Substitutions in a nanobody against an exonuclease domain-containing protein

The target is an exonuclease domain-containing protein from Euteleostomi.

Target sequence: MAGSREVVAMDCEMVGLGPLRESGLARCSLVNVYGAVLYDKFIRPEGEITDYRTRVSGVTPQHMVGATPFAVARLEVPFPSSPTAAEL

Starting nanobody, numbered sequentially along the chain: QVQLVESGGGLVQAGGSLTLSCVASGRTSSTNIMGWFRQAPGKEREFVAAITWVSGDPNYADSVKGRFTISRDDAKNTVYLQMNSLKPEETAVYYCAALTYERAGSGWEYILYWGQGTQVTVSS

Co-folded model of the target and the binder:
């Protein structure tokens, strides 16, 4: 089974940033077909969190303590709208 | 694409230790999470450990926490699994895995690639 491919699902949680409460990434997880969690991190978005959206996001202020900086998370789990080394 | 070659498997007595290695030839910045799974005969493949390349943060299955340590050597494109206090029920083929973000059809996907596997046999 060397070289076989398996699609992995990405799930993200968003919070509101700034005075307009624009969406910012605050958690990302990657899970394979076996249910293994390959990545699950809370992410400190760039900007002030003005709405945690906890009822739907599950994100709380406590989760932001020691959260992965967005600049690091962007490199570890690239997003479709973000330029990455994979696009070079 | 990334190619994964495991080594270090073998026969060990219960309570013993082994170190598995996985060389990730052709690893690029699109491959940022690597790890290990295992599959015993007649069982489903199960997660053992993973590590993020940029931050080096490990993640372990509950059954191996405290006994197994995953690490990586960026210069060698190599991921290691140090297995201590091995139990007979941990006899399995151990597979290296790499998670890559790549173009697939009309978009981008996270794709998990597998190595050939290395046999670990723990005698009781």
């Amino acid at each position: 089974m060397a070289g076989s491919r398996e699609v992995v699902a990405m799930d993200c949680e968003m919070v509101g940033l700034g005075p307009l409460r624009e969406s910012g990434l605050a958690r990302c997880s990657l899970v394979n077909v076996y249910g293994a969690v390959l990545y699950d991190k809370f992410i400190r978005p760039e900007g002030e969190i003005t709405d945690y959206r906890t009822r739907v996001s599950g994100v709380t202020p406590q989760h932001m303590v020691g959260a992965t900086p967005f600049a690091v998370a962007r490199l570890e789990v690239p997003f479709p709208s973000s330029p990455t080394a994979a696009e070079l | 694409q990334v190619q994964l070659v495991e080594s270090g498997g073998g026969l060990v007595q219960a309570g013993g230790s082994l170190t598995l290695s996985c060389v990730a030839s052709g690893r690029t910045s699109s491959t940022n999470i690597m790890g290990w799974f295992r599959q015993a005969p007649g069982k489903e493949r199960e997660f053992v450990a993973a590590i993020t390349w940029v931050s080096g943060d490990p993640n372990y299955a509950d059954s191996v926490k405290g006994r197994f340590t995953i690490s990586r050597d960026d210069a060698k494109n190599t991921v290691y699994l140090q297995m201590n206090s091995l139990k007979p029920e941990e006899t399995a083929v151990y597979y290296c895995a790499a998670l890559t973000y790549e173009r697939a059809g009309s978009g981008w996907e996270y794709i998990l690639y597998w190595g050939q596997g290395t046999q670990v046999t723990v005698s009781s």

Every structure and outcome here is computed, so a candidate's standing reflects a prediction and not an assay.

The first candidate carries T52V+Y110F. It ranks far lower than the starting design, which remains the template, the best design so far. In the template, T52 in CDR2 packs against target Y39 and E76 and hydrogen bonds to E76. Y110 in CDR3 lies against target V8, M10, L30, V77 and P78, with hydrogen bonds to the backbones of V8 and P78. Each substitution removes a hydroxyl, but the candidate has no reliably predicted pose, so the loss cannot be traced to either.

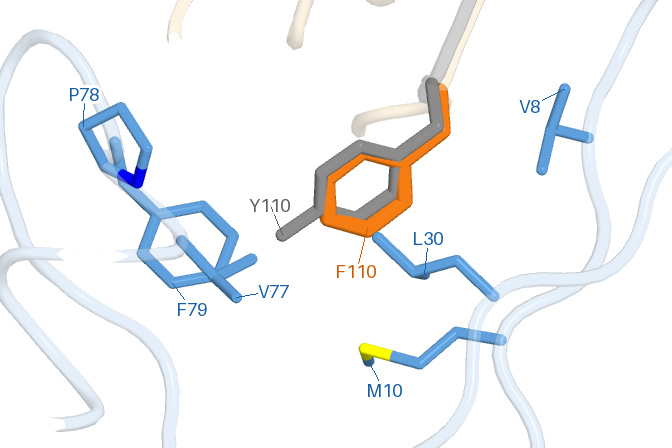
Y110F, with the old side chain in gray, the new one in orange, and target V8, M10, L30, V77, P78 and F79 in blue. Dashes in these pictures mark polar contacts in a single prediction; the description keeps to bonds found in a majority of the models.

With D57Q+I111L, predicted binding is greatly reduced. D57 in CDR2 forms a salt bridge with target K41, whereas the neutral glutamine offers only a hydrogen bond, and nearby binder S55 loses its own bond to K41. In CDR3, leucine at 111 packs against target R5 and V7 just as isoleucine does. Weaker pairing with the lysine is a plausible cause, though the two substitutions are not separated.

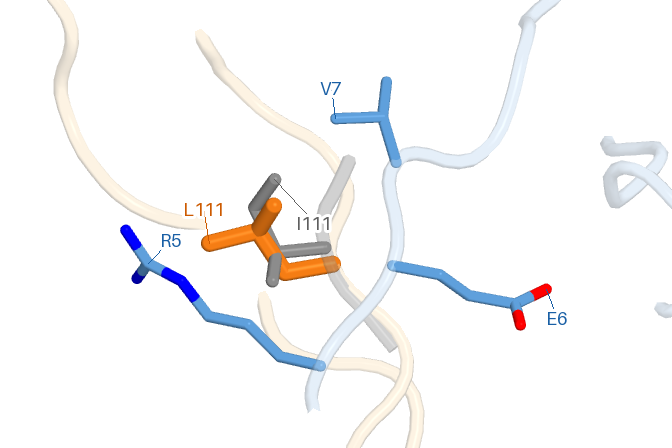
I111L beside target R5, E6 and V7.

The next candidate, T52M+S55H, ranks far below the template. Both original CDR2 residues are small and hydrogen bond to target E76, and S55 also bonds to K41. The bulkier replacements might crowd this patch, but the complex is too uncertain to show where they would sit.

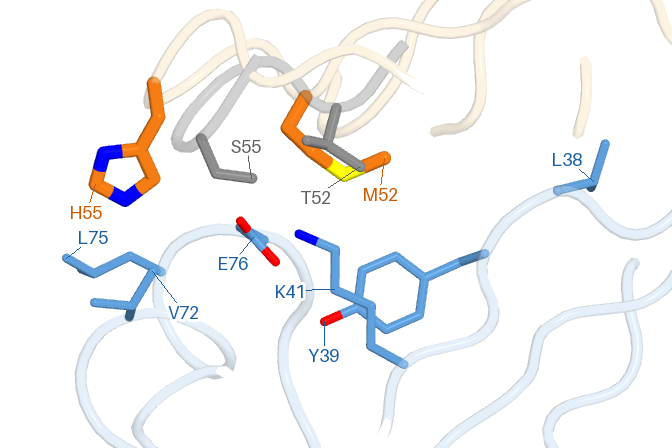
T52M+S55H near target L38, Y39, K41, L75 and E76.

N32R+L112M improves predicted binding and becomes the template. In CDR1, the binder's N32 packs against target E76 and hydrogen bonds to the backbone of L75, while the longer arginine reaches P78 instead. In CDR3, methionine at 112 keeps the leucine's backbone hydrogen bond with target E6 and its packing against E6 and L38. CDR2 also adjusts: V54 moves its contact from target E76 to L75, T52 loses its hydrogen bond to E76, and S55 loses its bond to K41. These mixed changes do not show which substitution brings the gain.

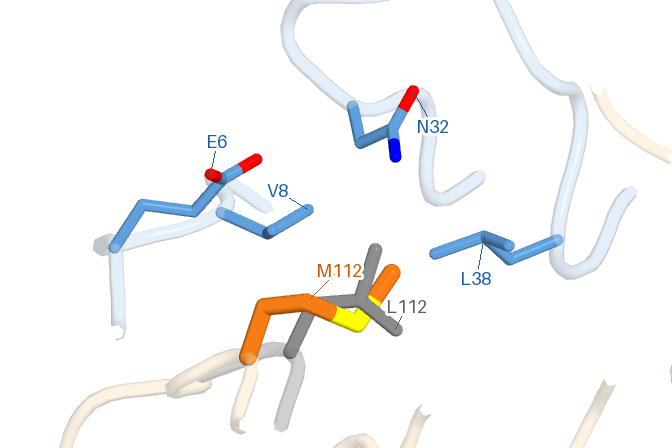
L112M among target E6, V8, N32 and L38.

M112I, on its own, ranks far lower. Isoleucine packs against target E6 and V8, but the backbone hydrogen bond with E6 and the contact with L38 are gone. Binder L99 loses L38 as well. Isoleucine branches right beside the main chain, which may make it harder for this part of CDR3 to lie against the target backbone. Hydrophobicity alone is evidently not enough here.

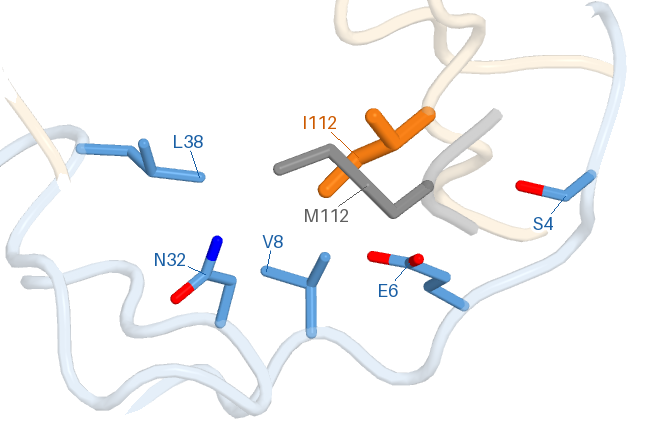
M112I with target S4, E6, V8, N32 and L38.

For I111V+M112L, predicted binding is sharply reduced. Valine at 111 still packs against target R5, and leucine at 112 keeps the methionine's contacts with E6 and L38, including the backbone bond. Elsewhere, binder E109 loses target V7 and S55 no longer packs against E76, while T52 regains its hydrogen bond to E76. These modest changes do not explain so large a drop.

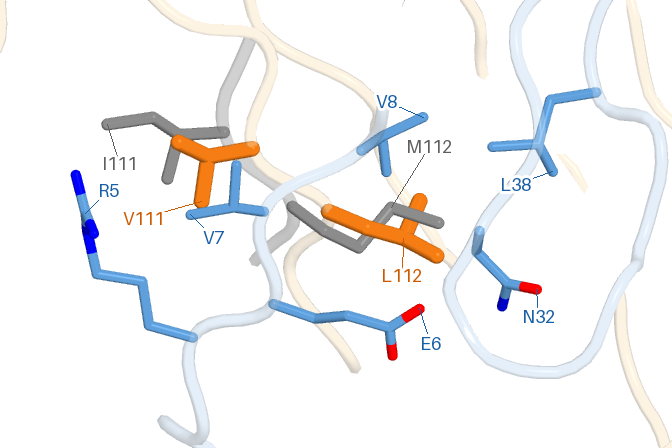
I111V+M112L near target R5, E6, V7, V8, N32 and L38.

Y110L+M112L ranks much lower than the template. Leucine at 110 preserves the backbone bond with target V8 and packs against V8, L30 and P78, but it loses the tyrosine's contacts with M10, V77 and P80 and its hydrogen bond to the P78 backbone. Leucine at 112 keeps its contacts and adds target V8 and N32. A smaller side chain at 110 probably underfills the hydrophobic pocket, although position 112 may contribute to the loss.

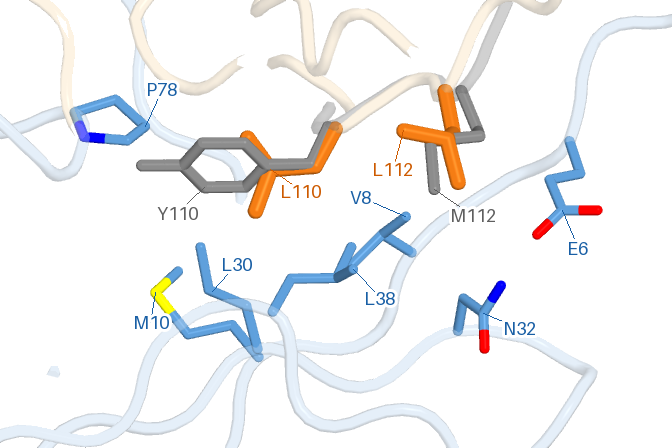
Y110L+M112L among target E6, V8, M10, L30, L38 and P78.

The candidate with S55N+Y113M ranks lower. Asparagine, like serine, packs against target E76 and hydrogen bonds to it, and methionine takes over the tyrosine's contact with target R5 at the end of CDR3. The differences lie nearby. Binder E102 gains a salt bridge with R5, but E109, M112 and W114 lose packing against target V7, E6 and S4, respectively. A looser fit along the target's N-terminal segment may account for the result.

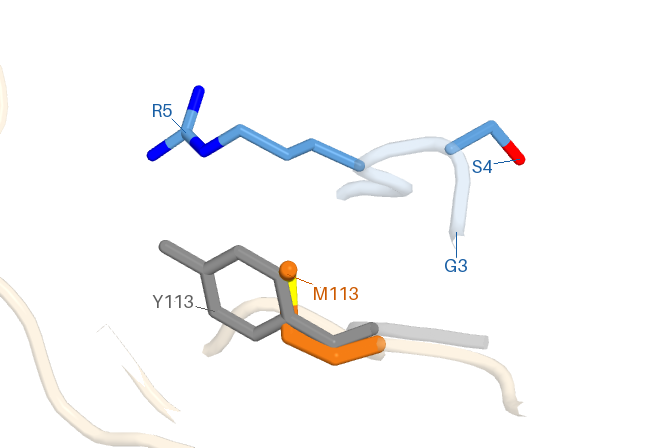
Y113M beside target G3, S4 and R5.

Under D57H+Y110H, predicted binding is reduced by a wide margin. Histidine at 57 removes a negative charge from beside target E76, but it merely packs against K41 where aspartate forms a salt bridge. Histidine at 110 keeps the hydrogen bonds to the backbones of target V8 and P78, yet no longer packs against V8, V77 or P80. Either the lost charge pair or a smaller, more polar ring in the pocket could be responsible.

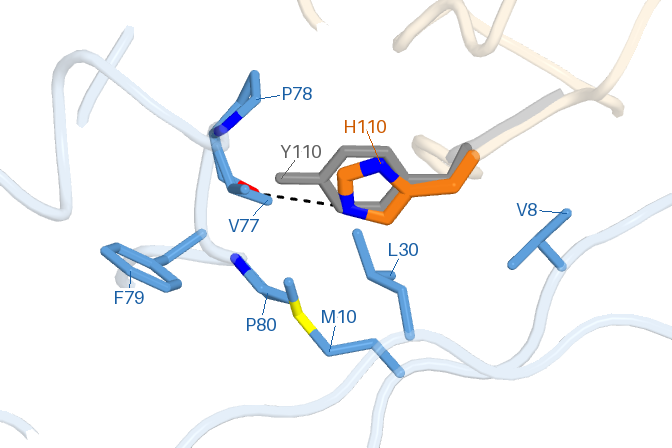
Y110H among target V8, M10, L30, V77, P78, F79 and P80.

The single substitution L99R ranks far lower. L99 in CDR3 rests on target V8, L30 and L38, three aliphatic side chains that offer nothing to balance a charge. No dependable pose emerges with arginine. The likely reason is the cost of burying a long, charged side chain on a surface that suits leucine.

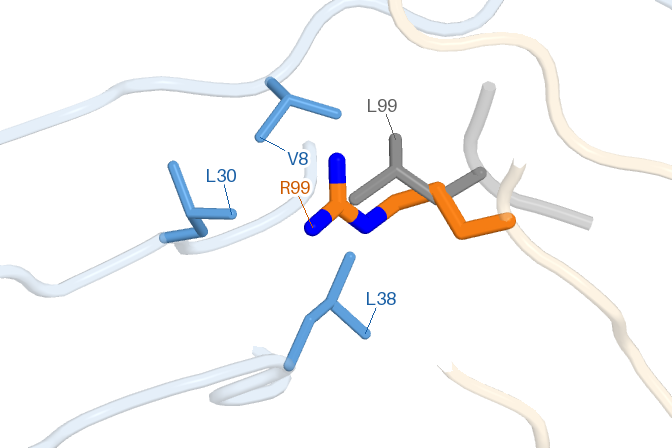
L99R facing target V8, L30 and L38.

I33V+M112L greatly reduces predicted binding. I33 in CDR1 packs against target L38 and Y39, and valine, one carbon smaller, only grazes them. Leucine at 112 again keeps the methionine's contacts. Binder T52 and S55 regain hydrogen bonds to target E76 and K41, so restoring those bonds is not sufficient. Thinner packing at 33 may matter, but M112L has now appeared in three candidates that rank far lower and could be a shared cause.

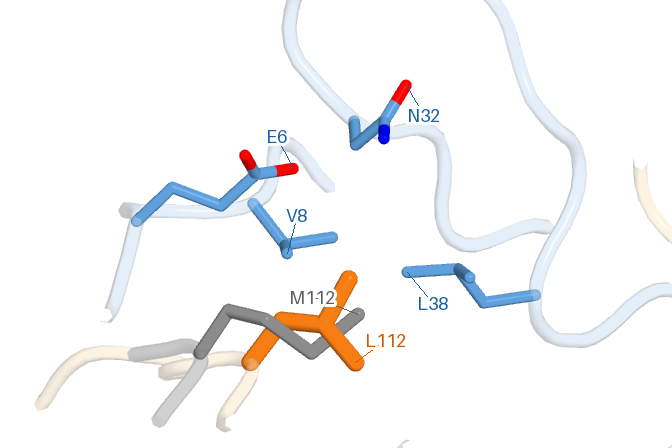
M112L with target E6, V8, N32 and L38.

Y110F, made alone, ranks below the template. Without the hydroxyl, the hydrogen bond to the backbone of target P78 disappears. The ring keeps V8, L30 and P78 but loses M10, V77 and P80, and the residue's backbone bond moves from target V8 to E6. The pose shifts, with binder R32 leaving P78 and framework F37 and R45 losing target L38 and Y34. This suggests that the hydroxyl helps fix the ring's position in the pocket.

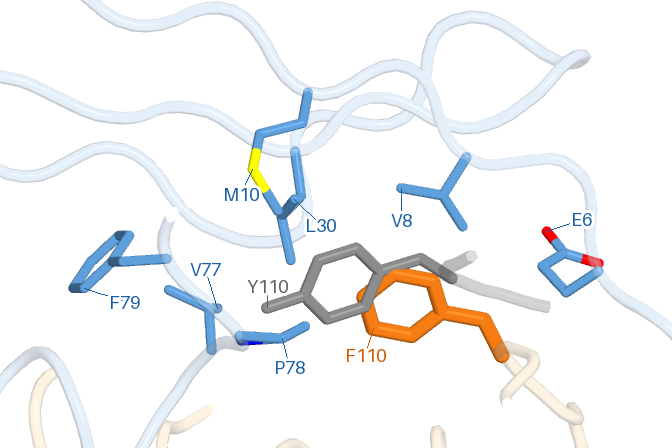
Y110F near target E6, V8, M10, L30, V77, P78 and F79.

With I111F+M112H, the candidate ranks far lower. The larger phenylalanine adds target S4 to the existing contact with R5. Histidine at 112 loses target L38, and its backbone bond moves from E6 to S4. Binder F37 and R45 again lose target L38 and Y34. Together the two rings appear to put this end of CDR3 out of register with the target.

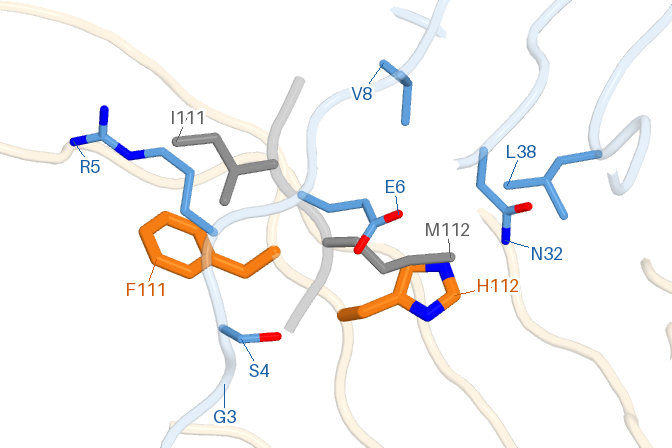
I111F+M112H along target S4, R5, E6, V8, N32 and L38.

Predicted binding is improved by A104S+I111V, and this pair is carried into the template. A104 in CDR3 has no consistent target contact, and serine only brushes target R5. Valine at 111 gives up the isoleucine's packing against R5 for light contact with R5 and E6. Meanwhile, binder E102 and E109 both gain salt bridges with R5, Y113 leaves it, and M112 trades target L38 for V8. Better charge pairing around the arginine may explain the gain. I111V ranks far lower when paired with M112L, so its effect may depend on context, and neither substitution can be credited alone.

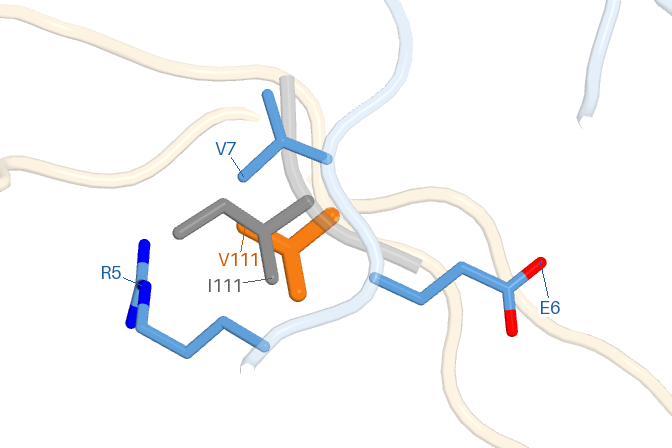
I111V beside target R5, E6 and V7.

R32Y+Y110F ranks far below this template. Tyrosine at 32 still packs against target P78 but lacks the hydrogen bond to the L75 backbone that R32 makes in the current template. Phenylalanine at 110 stays in the pocket, with its backbone bonded to target V8, but cannot bond to P78. The binder thus loses two hydrogen bonds to one short stretch of target backbone, which is a plausible cause and agrees with the result for Y110F alone.

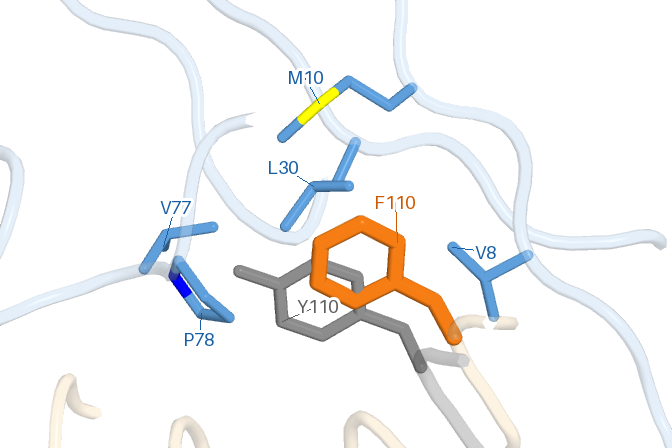
Y110F among target V8, M10, L30, V77 and P78.

T52I ranks higher and is kept. In the template, T52 packs against target Y39 and E76 without the hydrogen bond it has in the starting design. Isoleucine touches the same two residues and may offer more nonpolar surface to the tyrosine ring and the glutamate's carbon chain. The earlier valine and methionine at this position each come with a second substitution on a different template, so they do not show whether other nonpolar residues would serve.

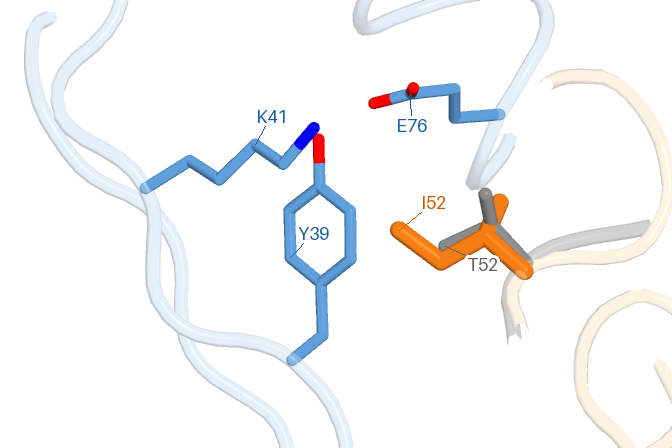
T52I near target Y39, K41 and E76.

The best design overall carries N32R+T52I+A104S+I111V+L112M. It ranks far higher than the starting design, and its interface is predicted with confidence.

Final sequence: QVQLVESGGGLVQAGGSLTLSCVASGRTSSTRIMGWFRQAPGKEREFVAAIIWVSGDPNYADSVKGRFTISRDDAKNTVYLQMNSLKPEETAVYYCAALTYERSGSGWEYVMYWGQGTQVTVSS

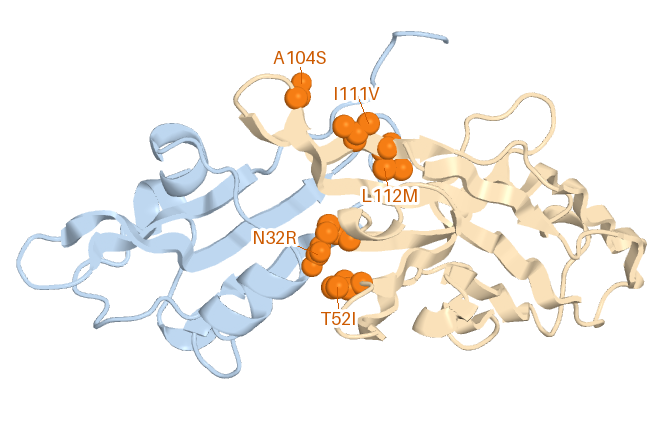
The final complex, with the target in pale blue, the binder in pale orange, and side chains that differ from the start as orange spheres.

The predictions favor a binder that covers the target's hydrophobic surface and secures it with backbone hydrogen bonds. In CDR3, that means leucine at 99 against target V8, L30 and L38, and tyrosine at 110, whose ring fills the pocket by M10 and V77 and whose hydroxyl can reach the P78 backbone. The main chains of binder 110 and 112 pair with target V8 and E6, and methionine is the favored residue at 112. Binder I33, I52 and framework F37 extend the nonpolar cover over target L38 and Y39.

Around this core, the favored design places acidic E102 and E109 against target R5 and D57 against K41. Binder S55 hydrogen bonds to target E76, and R32 reaches L75 and P78, although these polar roles are inferred from contacts and paired substitutions. The clearest things to avoid are arginine at 99, isoleucine at 112 and loss of the hydroxyl at 110. Paired substitutions also argue, less directly, against removing the charge at 57, shortening the side chain at 33, returning to leucine at 112, or placing rings at 111 and 112.